A nanobody against a DUF4440 domain protein from Anaerostipes

A binder at this site has to cover greasy and aromatic side chains while satisfying the charged groups and backbone amides that lie among them. Burying the first kind pays, but taking water from the second costs energy unless a new partner replaces it. The surface, made of strands, loops and a short stretch of helix, belongs to a DUF4440 domain-containing protein from Anaerostipes, and the binder is a 113-residue nanobody. Every structure and every effect on binding here comes from prediction, not measurement.

The target sequence is: MSDKDKIRNRYIQMYQTKEEFIQAVQNGTLNYDSVRHRSIDVRLHENEAELTGKSLVHASVFGGRWNTWRLQINCSLKKENNIWMITSAKASTF

The starting nanobody is: DVQLQASGGGSVQAGGSLRLSCVASQNVRDFLAVGWYRQVPGSQRERVALIVGDYTEYAGSVEGRFTISRDNAKNSIYLQMNNLKPEDSAVYYCRAGSDSNYWGQGTQVTVSS

Predicted complex (target, then binder):
Amino acid sequence: MSDKDKIRNRYIQMYQTKEEFIQAVQNGTLNYDSVRHRSIDVRLHENEAELTGKSLVHASVFGGRWNTWRLQINCSLKKENNIWMITSAKASTF
Amino acid sequence: DVQLQASGGGSVQAGGSLRLSCVASQNVRDFLAVGWYRQVPGSQRERVALIVGDYTEYAGSVEGRFTISRDNAKNSIYLQMNNLKPEDSAVYYCRAGSDSNYWGQGTQVTVSS
Repeated sequence: MSDKDKIRNRYIQMYQTKEEFIQAVQNGTLNYDSVRHRSIDVRLHENEAELTGKSLVHASVFGGRWNTWRLQINCSLKKENNIWMITSAKASTF
Repeated sequence: DVQLQASGGGSVQAGGSLRLSCVASQNVRDFLAVGWYRQVPGSQRERVALIVGDYTEYAGSVEGRFTISRDNAKNSIYLQMNNLKPEDSAVYYCRAGSDSNYWGQGTQVTVSS
């Protein structure tokens, strides 16, 4: 499995576990029940990576109306102890 | 944790305008969503205005009269309130990616007929 594939899998796992990363980045802002990834672009350099994920997310923001949001996540990652770790993330729309 | 300081409230006659400001202690550009809420004593806090990325939304009772904006350079969120009505009287709170247990200090808006 390539480093890019490992990084993509780490990012997809973030959405599947719901409570770890999106909660941390959004401070509980998003409550979502489905995600459809449109693109996951990875730029890799040695033990560091930048990822741009674009997804359709069915979610409620601040407890409001449920909508499908075009969500973009920009992540930075580092490889430590042979494991890719997300070191920062920023959410926006596209 | 983000510290939020709301200001700009006051007393105004019906039909008047106020501009509320909310200054964050950290970069508001890092939050997907920012918003304004209001609360009348004895009632639940209600959402008045919301920005999610490039999308904005308003409560029906204020649409066309209120405008939310943010200025990332000043770490600030604004609520321009025009054509104010007595039913707009409330304490107004801002929110920027905080969990439900943390709200900035509110600012009182009082609209007299």

Numbering runs sequentially along each chain, without an antibody scheme. Every swap is in the binder, and each design is built on the running best and compared with it.

We begin with Leu50 to Met in CDR2, where the leucine rests against the target's Phe62. The predicted outcome, with the starting design as the point of comparison, is a wash. Methionine lies on the same ring, so one medium-sized hydrophobic side chain apparently stands in for another. Leu50 stays.

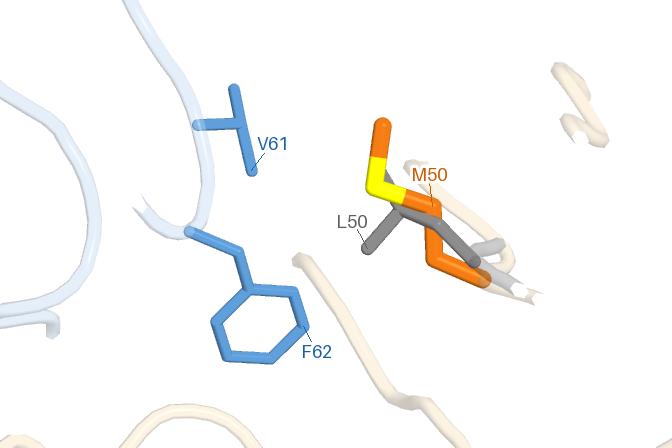
Leu50 to Met near target Val61 and Phe62, with the old side chain in gray, the new one in orange and target residues in blue. Each close-up shows one of several predicted models, with close polar atoms joined by dashes; some don't hold up in repeat predictions, and the text doesn't count them.

Arg95 in CDR3 also leans on target Phe62, and the next design changes Arg95 to Val. Against the running best, predicted binding is about equivalent. Valine still meets the ring, and the binder's Tyr37 now touches it too and hydrogen bonds to its backbone. The charge seems dispensable in this pose, perhaps because Tyr37 compensates. The swap is not kept.

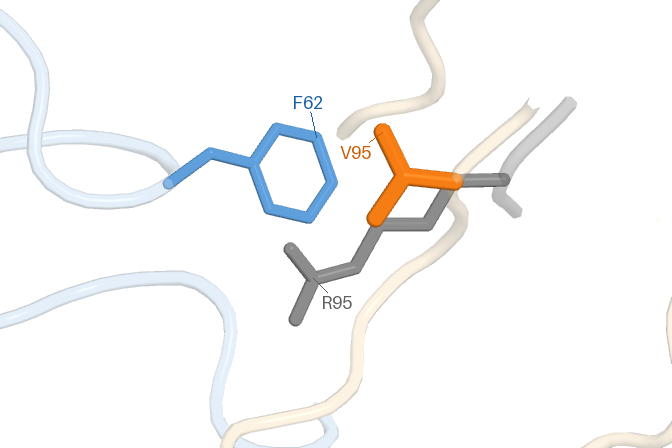
Arg95 to Val beside target Phe62.

Asp54 to Asn and Tyr55 to Arg come together in CDR2. The aspartate makes a backbone hydrogen bond with target Thr93, and the tyrosine lies against target Trp69. The pair seems to hurt predicted binding, and the nanobody cannot be placed with confidence. Losing an aromatic contact and adding positive charge near target Arg65 are both plausible costs, but neither swap is isolated.

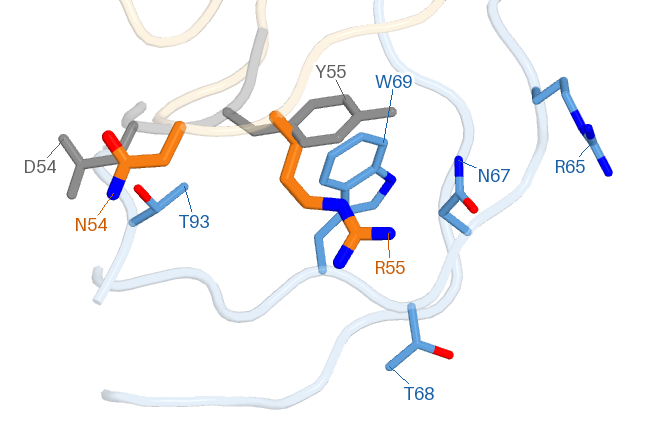
Asp54 to Asn and Tyr55 to Arg, with target Arg65, Asn67, Trp69 and Thr93.

Phe31 to Met alters a CDR1 residue with no consistent contact on the target. The variant's modelled grip tightens. Methionine only grazes target Asn27, while the binder's Asp30 settles against target Lys90, already its salt-bridge partner. The effect may be indirect, through how the loop sits. This becomes the running best.

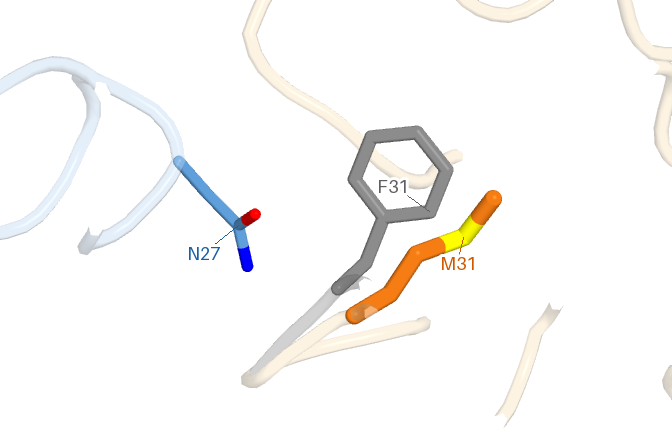
Phe31 to Met near target Asn27.

Asp99 in CDR3 likewise has no regular partner on the target. Given Asp99 to Val, the binder will likely bind no differently. Valine reaches target Ala89 and Lys90, and the pose shifts. Binder Leu32 finds target Val61, and binder Arg47 and Glu57 bond to the backbone of target Gly63 and Arg65, but the bonds from Arg47 to target Val61 and from Asp54 to target Thr93 go. Gains and losses appear to cancel, and Asp99 stays.

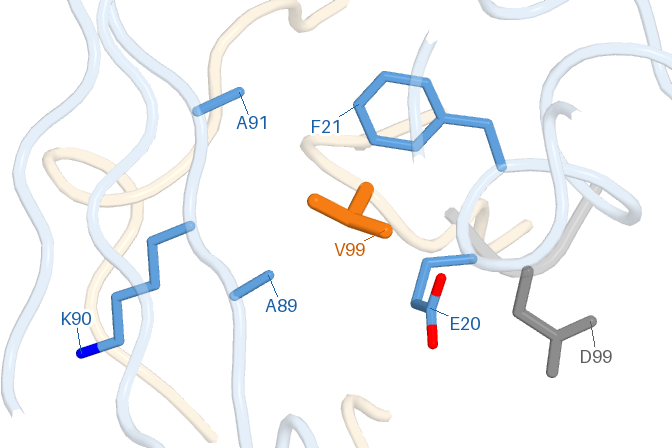
Asp99 to Val near target Ala89, Lys90 and Ala91, with the old binder laid onto the new pose.

The next design pairs Arg29 to Lys in CDR1 with Tyr55 to Leu. Arg29 has no lasting target contact in the running best, while Tyr55 rests on target Trp69. The predicted outcome is a large loss, with no reliable binding arrangement. Leucine is hydrophobic but lacks a flat ring and a hydroxyl, which may matter, although the lysine cannot be cleared.

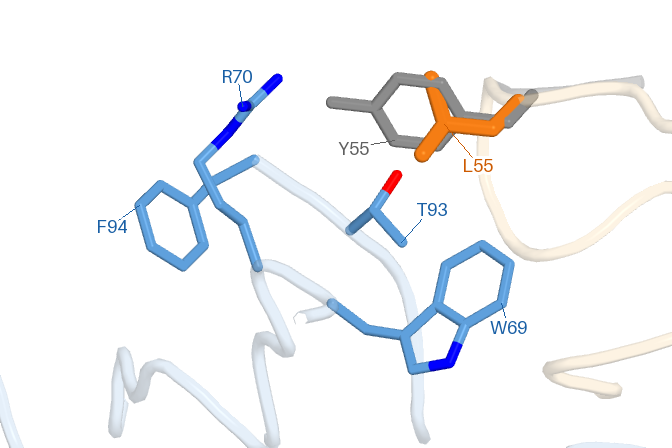
Tyr55 to Leu, with target Trp69, Arg70, Thr93 and Phe94.

Ala33 to Val in CDR1 and Leu50 to Ile both fall at target Phe62, which each old residue touches; Leu50 also meets target Val61. Compared with the running best, predicted binding is far weaker, and no dependable pose emerges. Both new side chains branch close to the backbone, and either could crowd the space around the ring.

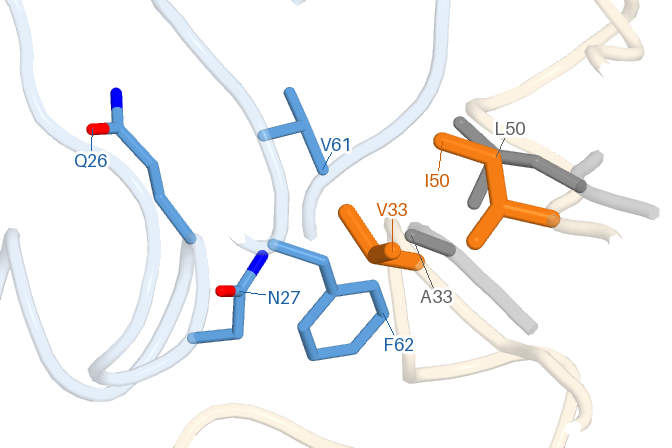
Ala33 to Val and Leu50 to Ile, with target Gln26, Asn27, Val61 and Phe62.

Asp54 to Leu and Arg95 to Leu replace the residue bonded to target Thr93 and one lying on target Phe62. The change seems to hurt predicted binding badly, leaving the nanobody's position uncertain. Valine was tolerated at 95, which casts some suspicion on Leu54, but leucine has a different shape and the two effects cannot be separated.

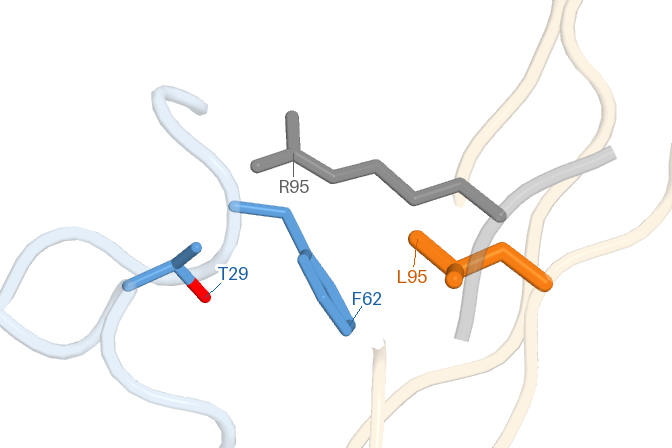
Arg95 to Leu near target Thr29 and Phe62.

Leu50 to Met returns, now with Gly97 to Ala in CDR3. Leu50 touches target Val61 and Phe62, and Gly97 only brushes target Asn27 and Phe62. The modelled grip on the target tightens. Met50 and Ala97 both sit against Phe62, and the pose shifts so that binder Leu32 and Ser98 each form a main-chain hydrogen bond with the backbone of target Ala91. Binder Glu57 also bonds to the backbone of target Arg65, while binder Asp30 leaves target Lys90 and binder Arg47 releases target Val61.

Closer packing around the ring and backbone pairing with a target strand may together outweigh the lost salt bridge. Met50 alone was neutral on the starting design, but Ala97 is not tested alone, so the credit goes to the pair. Both swaps enter the running best.

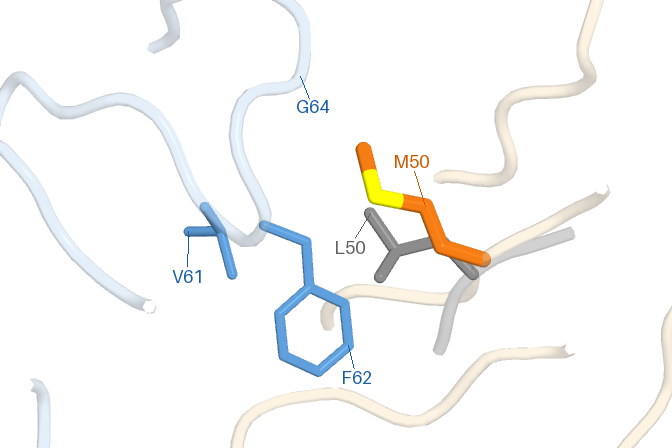
Leu50 to Met, with target Val61, Phe62 and Gly64.

Ser98 to Gly removes the side chain from one of the residues paired with target Ala91. With this swap, the binder will likely bind much worse. The backbone hydrogen bond survives, so the contacts do not explain the drop. Glycine's extra freedom may make CDR3 harder to hold in its bound shape.

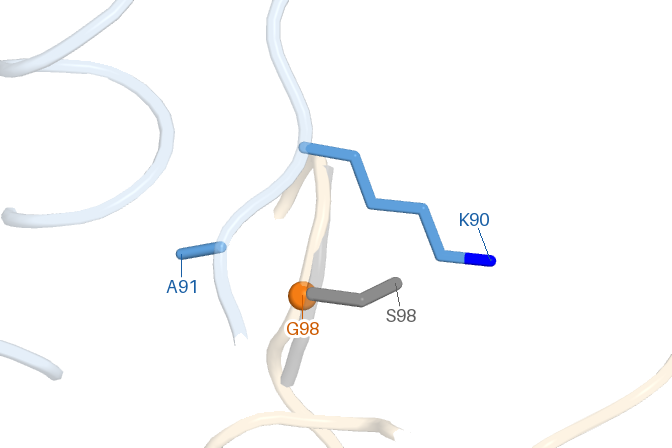
Ser98 to Gly beside target Lys90 and Ala91.

Tyr55 to Trp enlarges a ring that, in the running best, lies on target Trp69 and hydrogen bonds to target Arg65. The predicted outcome is a large loss. Trp55 keeps the Trp69 contact but not the hydrogen bond. New salt bridges, from binder Asp54 to target Arg70 and binder Glu57 to target Arg65, do not rescue it. Tyrosine's size and hydroxyl probably fit here in a way that aromatic surface alone cannot match.

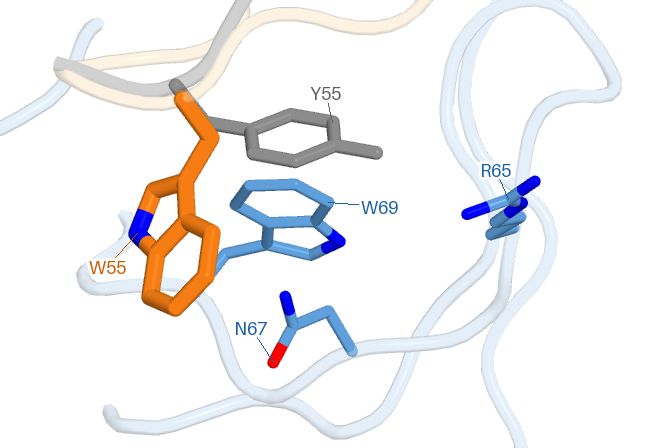
Tyr55 to Trp, with target Arg65, Asn67 and Trp69.

Leu32 to Val and Ser98 to Trp change both residues bonded to the backbone of target Ala91; the leucine also lies against target Val61, Ala91 and Ser92. Relative to the running best, predicted binding is far weaker, and the model finds no convincing placement. A shorter side chain on one side or a bulky one on the other could disturb the pairing.

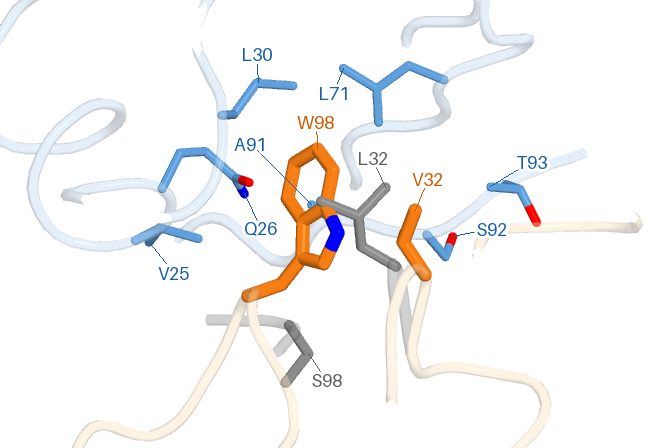
Leu32 to Val and Ser98 to Trp, laid onto the earlier design's pose, with target Val25, Leu30, Leu71, Ala91 and Ser92.

Val52 to Phe in CDR2 comes with Ser98 to Lys. The valine touches target Val61 and Trp69, and the serine pairs with target Ala91. These swaps seem to hurt predicted binding severely. Phe52 keeps both partners and reaches target Thr93, but the pose shifts, Lys98 merely skims target Ala24, and neither it nor Leu32 bonds to Ala91. Contacts gained by binder Tyr37, Met50 and Glu57 apparently cannot replace that pairing, whichever swap breaks it.

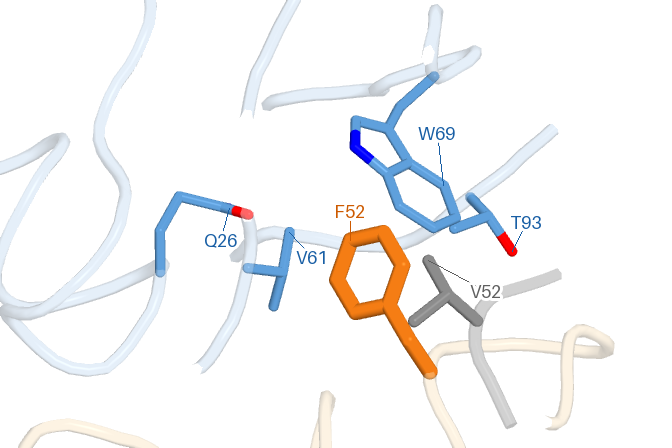
Val52 to Phe, with target Gln26, Val61, Trp69 and Thr93.

Val34 to Met lengthens a CDR1 residue that has only glancing contact with target Phe62. The variant's predicted grip tightens. Methionine is just as marginal at the ring, and the visible gain is binder Glu57 resting on target Gly64. That hardly explains the result, which may reflect packing within the nanobody. Met34 joins the running best.

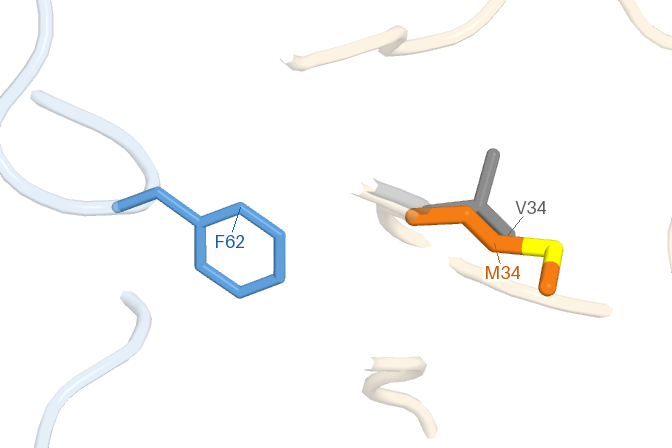
Val34 to Met near target Phe62.

Leu32 to His and Tyr55 to Asp put polar groups in place of the leucine on target Ala91 and Ser92 and the tyrosine on target Trp69. Given both, the binder will likely bind far worse. No trustworthy pose remains. Either swap would trade nonpolar packing for a group that is costlier to take out of water.

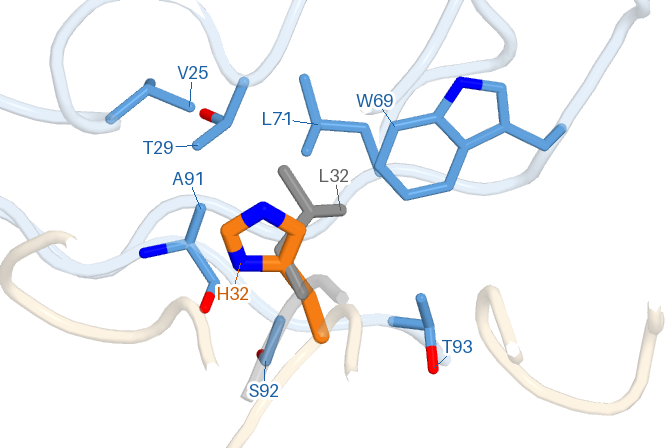
Leu32 to His, with target Val25, Trp69, Leu71, Ala91 and Ser92.

Met31 to Thr revisits a residue that now lightly touches target Ala91, Ser92 and Thr93. The computed outcome is a large loss. Threonine holds no steady contact, and although binder Asp30 regains its salt bridge with target Lys90, binder Ser98 loses target Ala91, Asp99 leaves target Lys90 and Glu57 leaves target Gly64. With methionine ahead of both phenylalanine and threonine, a flexible, unbranched side chain may best support the neighbouring loops.

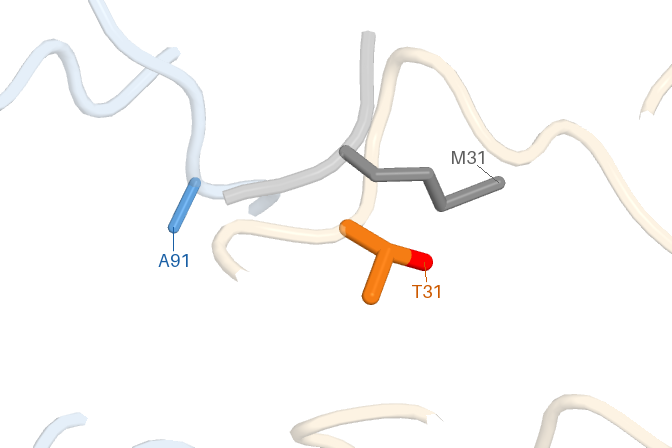
Met31 to Thr near target Ala91.

Gln26 to Asn and Ala33 to Gly shorten two CDR1 residues, one grazing target Lys90 and the other resting on target Phe62. Against the running best, predicted binding is weaker. Asn26 falls out of regular contact and Gly33 scarcely reaches the ring, though binder Leu32 picks up target Val61 and Met50 picks up target Gly64. The missing methyl group is a plausible cost, but it is not isolated.

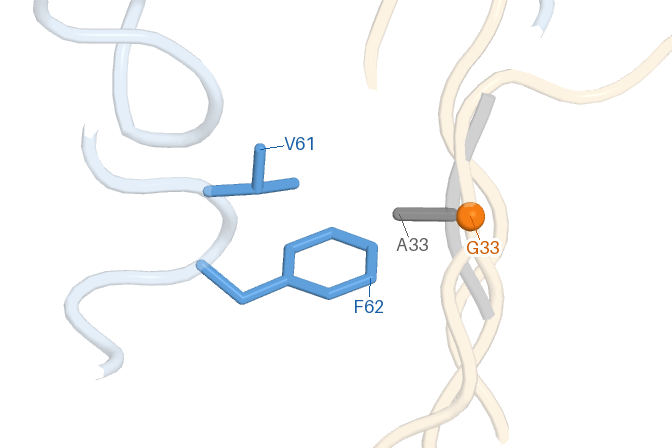
Ala33 to Gly, with target Val61 and Phe62.

Tyr55 to His accompanies Arg95 to Ser. The tyrosine lies on target Trp69, and the arginine now both covers target Phe62 and hydrogen bonds to the backbone of target Gly28. The change seems to hurt predicted binding greatly. Histidine stays on Trp69, but serine loses the hydrogen bond and hardly meets Phe62. Binder Leu32 and Met50 again pick up target Val61 and Gly64. Thinner cover on either aromatic residue could be responsible.

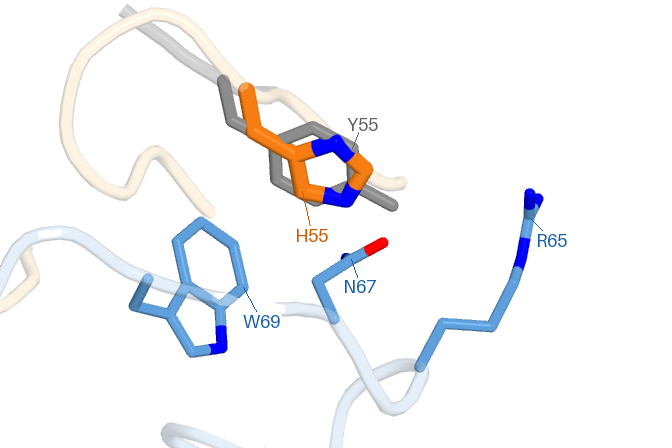
Tyr55 to His, with target Arg65, Asn67 and Trp69.

Met50 to Glu puts a charge where methionine lies on target Phe62. The modelled grip loosens sharply. Glutamate still touches the ring, but binder Arg47 loses its bond to the Phe62 backbone and binder Glu57 leaves target Gly64. Since leucine and methionine both serve here, the likely cost is burying a carboxylate against a nonpolar surface.

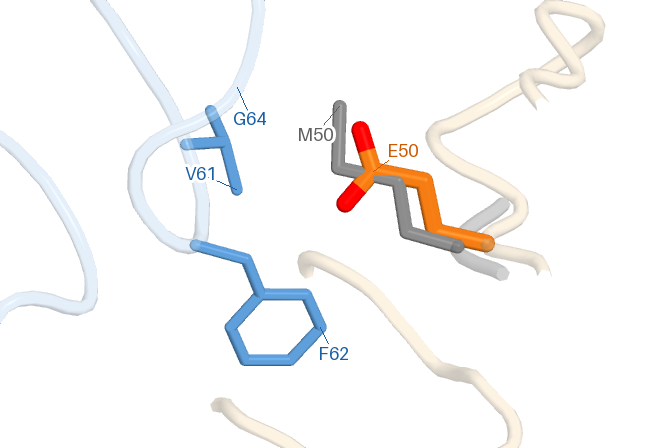
Met50 to Glu, with target Val61, Phe62 and Gly64.

The best design overall carries Phe31 to Met, Val34 to Met, Leu50 to Met and Gly97 to Ala. It is predicted to bind far better than the start, with moderate confidence in the modelled interface.

Its sequence is: DVQLQASGGGSVQAGGSLRLSCVASQNVRDMLAMGWYRQVPGSQRERVAMIVGDYTEYAGSVEGRFTISRDNAKNSIYLQMNNLKPEDSAVYYCRAASDSNYWGQGTQVTVSS

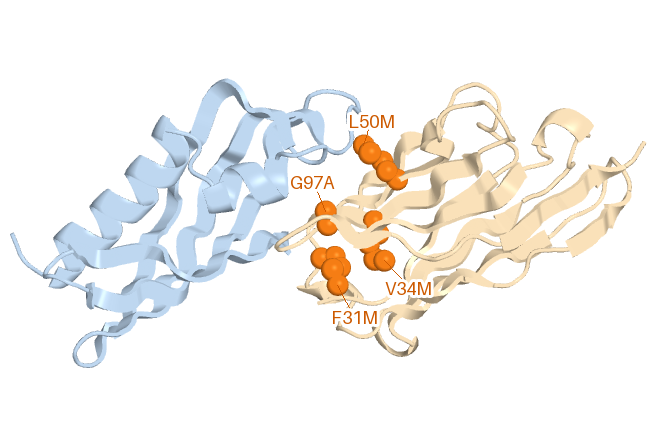
The whole final complex, with the target in pale blue, the binder in pale orange and the side chains that differ from the start as orange spheres.

The predictions favor a binder that surrounds target Phe62 with close nonpolar contact. Here that means small alanines at binder positions 33 and 97, an uncharged hydrophobic side chain such as methionine at 50, and the long side chain of Arg95, although valine served at 95 in the starting design. Target Val61 and Trp69 are met by binder Val52, and Trp69 also by Tyr55. Every design that replaces this tyrosine fares worse, though only tryptophan is tested alone.

They also favor backbone pairing with target Ala91 through binder Leu32 and Ser98, with methionines at 31 and 34 in what are probably supporting roles. Around the rim, binder Arg47, Glu57 and Arg95 hydrogen bond to the backbone of target Phe62, Arg65 and Gly28, binder Asn101 bonds to target Thr29, and binder Asp99 rests on target Lys90. The clearest things to avoid are a negative charge at 50, glycine at 98, threonine at 31 and tryptophan at 55. Extra salt bridges are no reason by themselves to prefer a design, since the predictions favor those that preserve both the aromatic packing and the backbone pairing.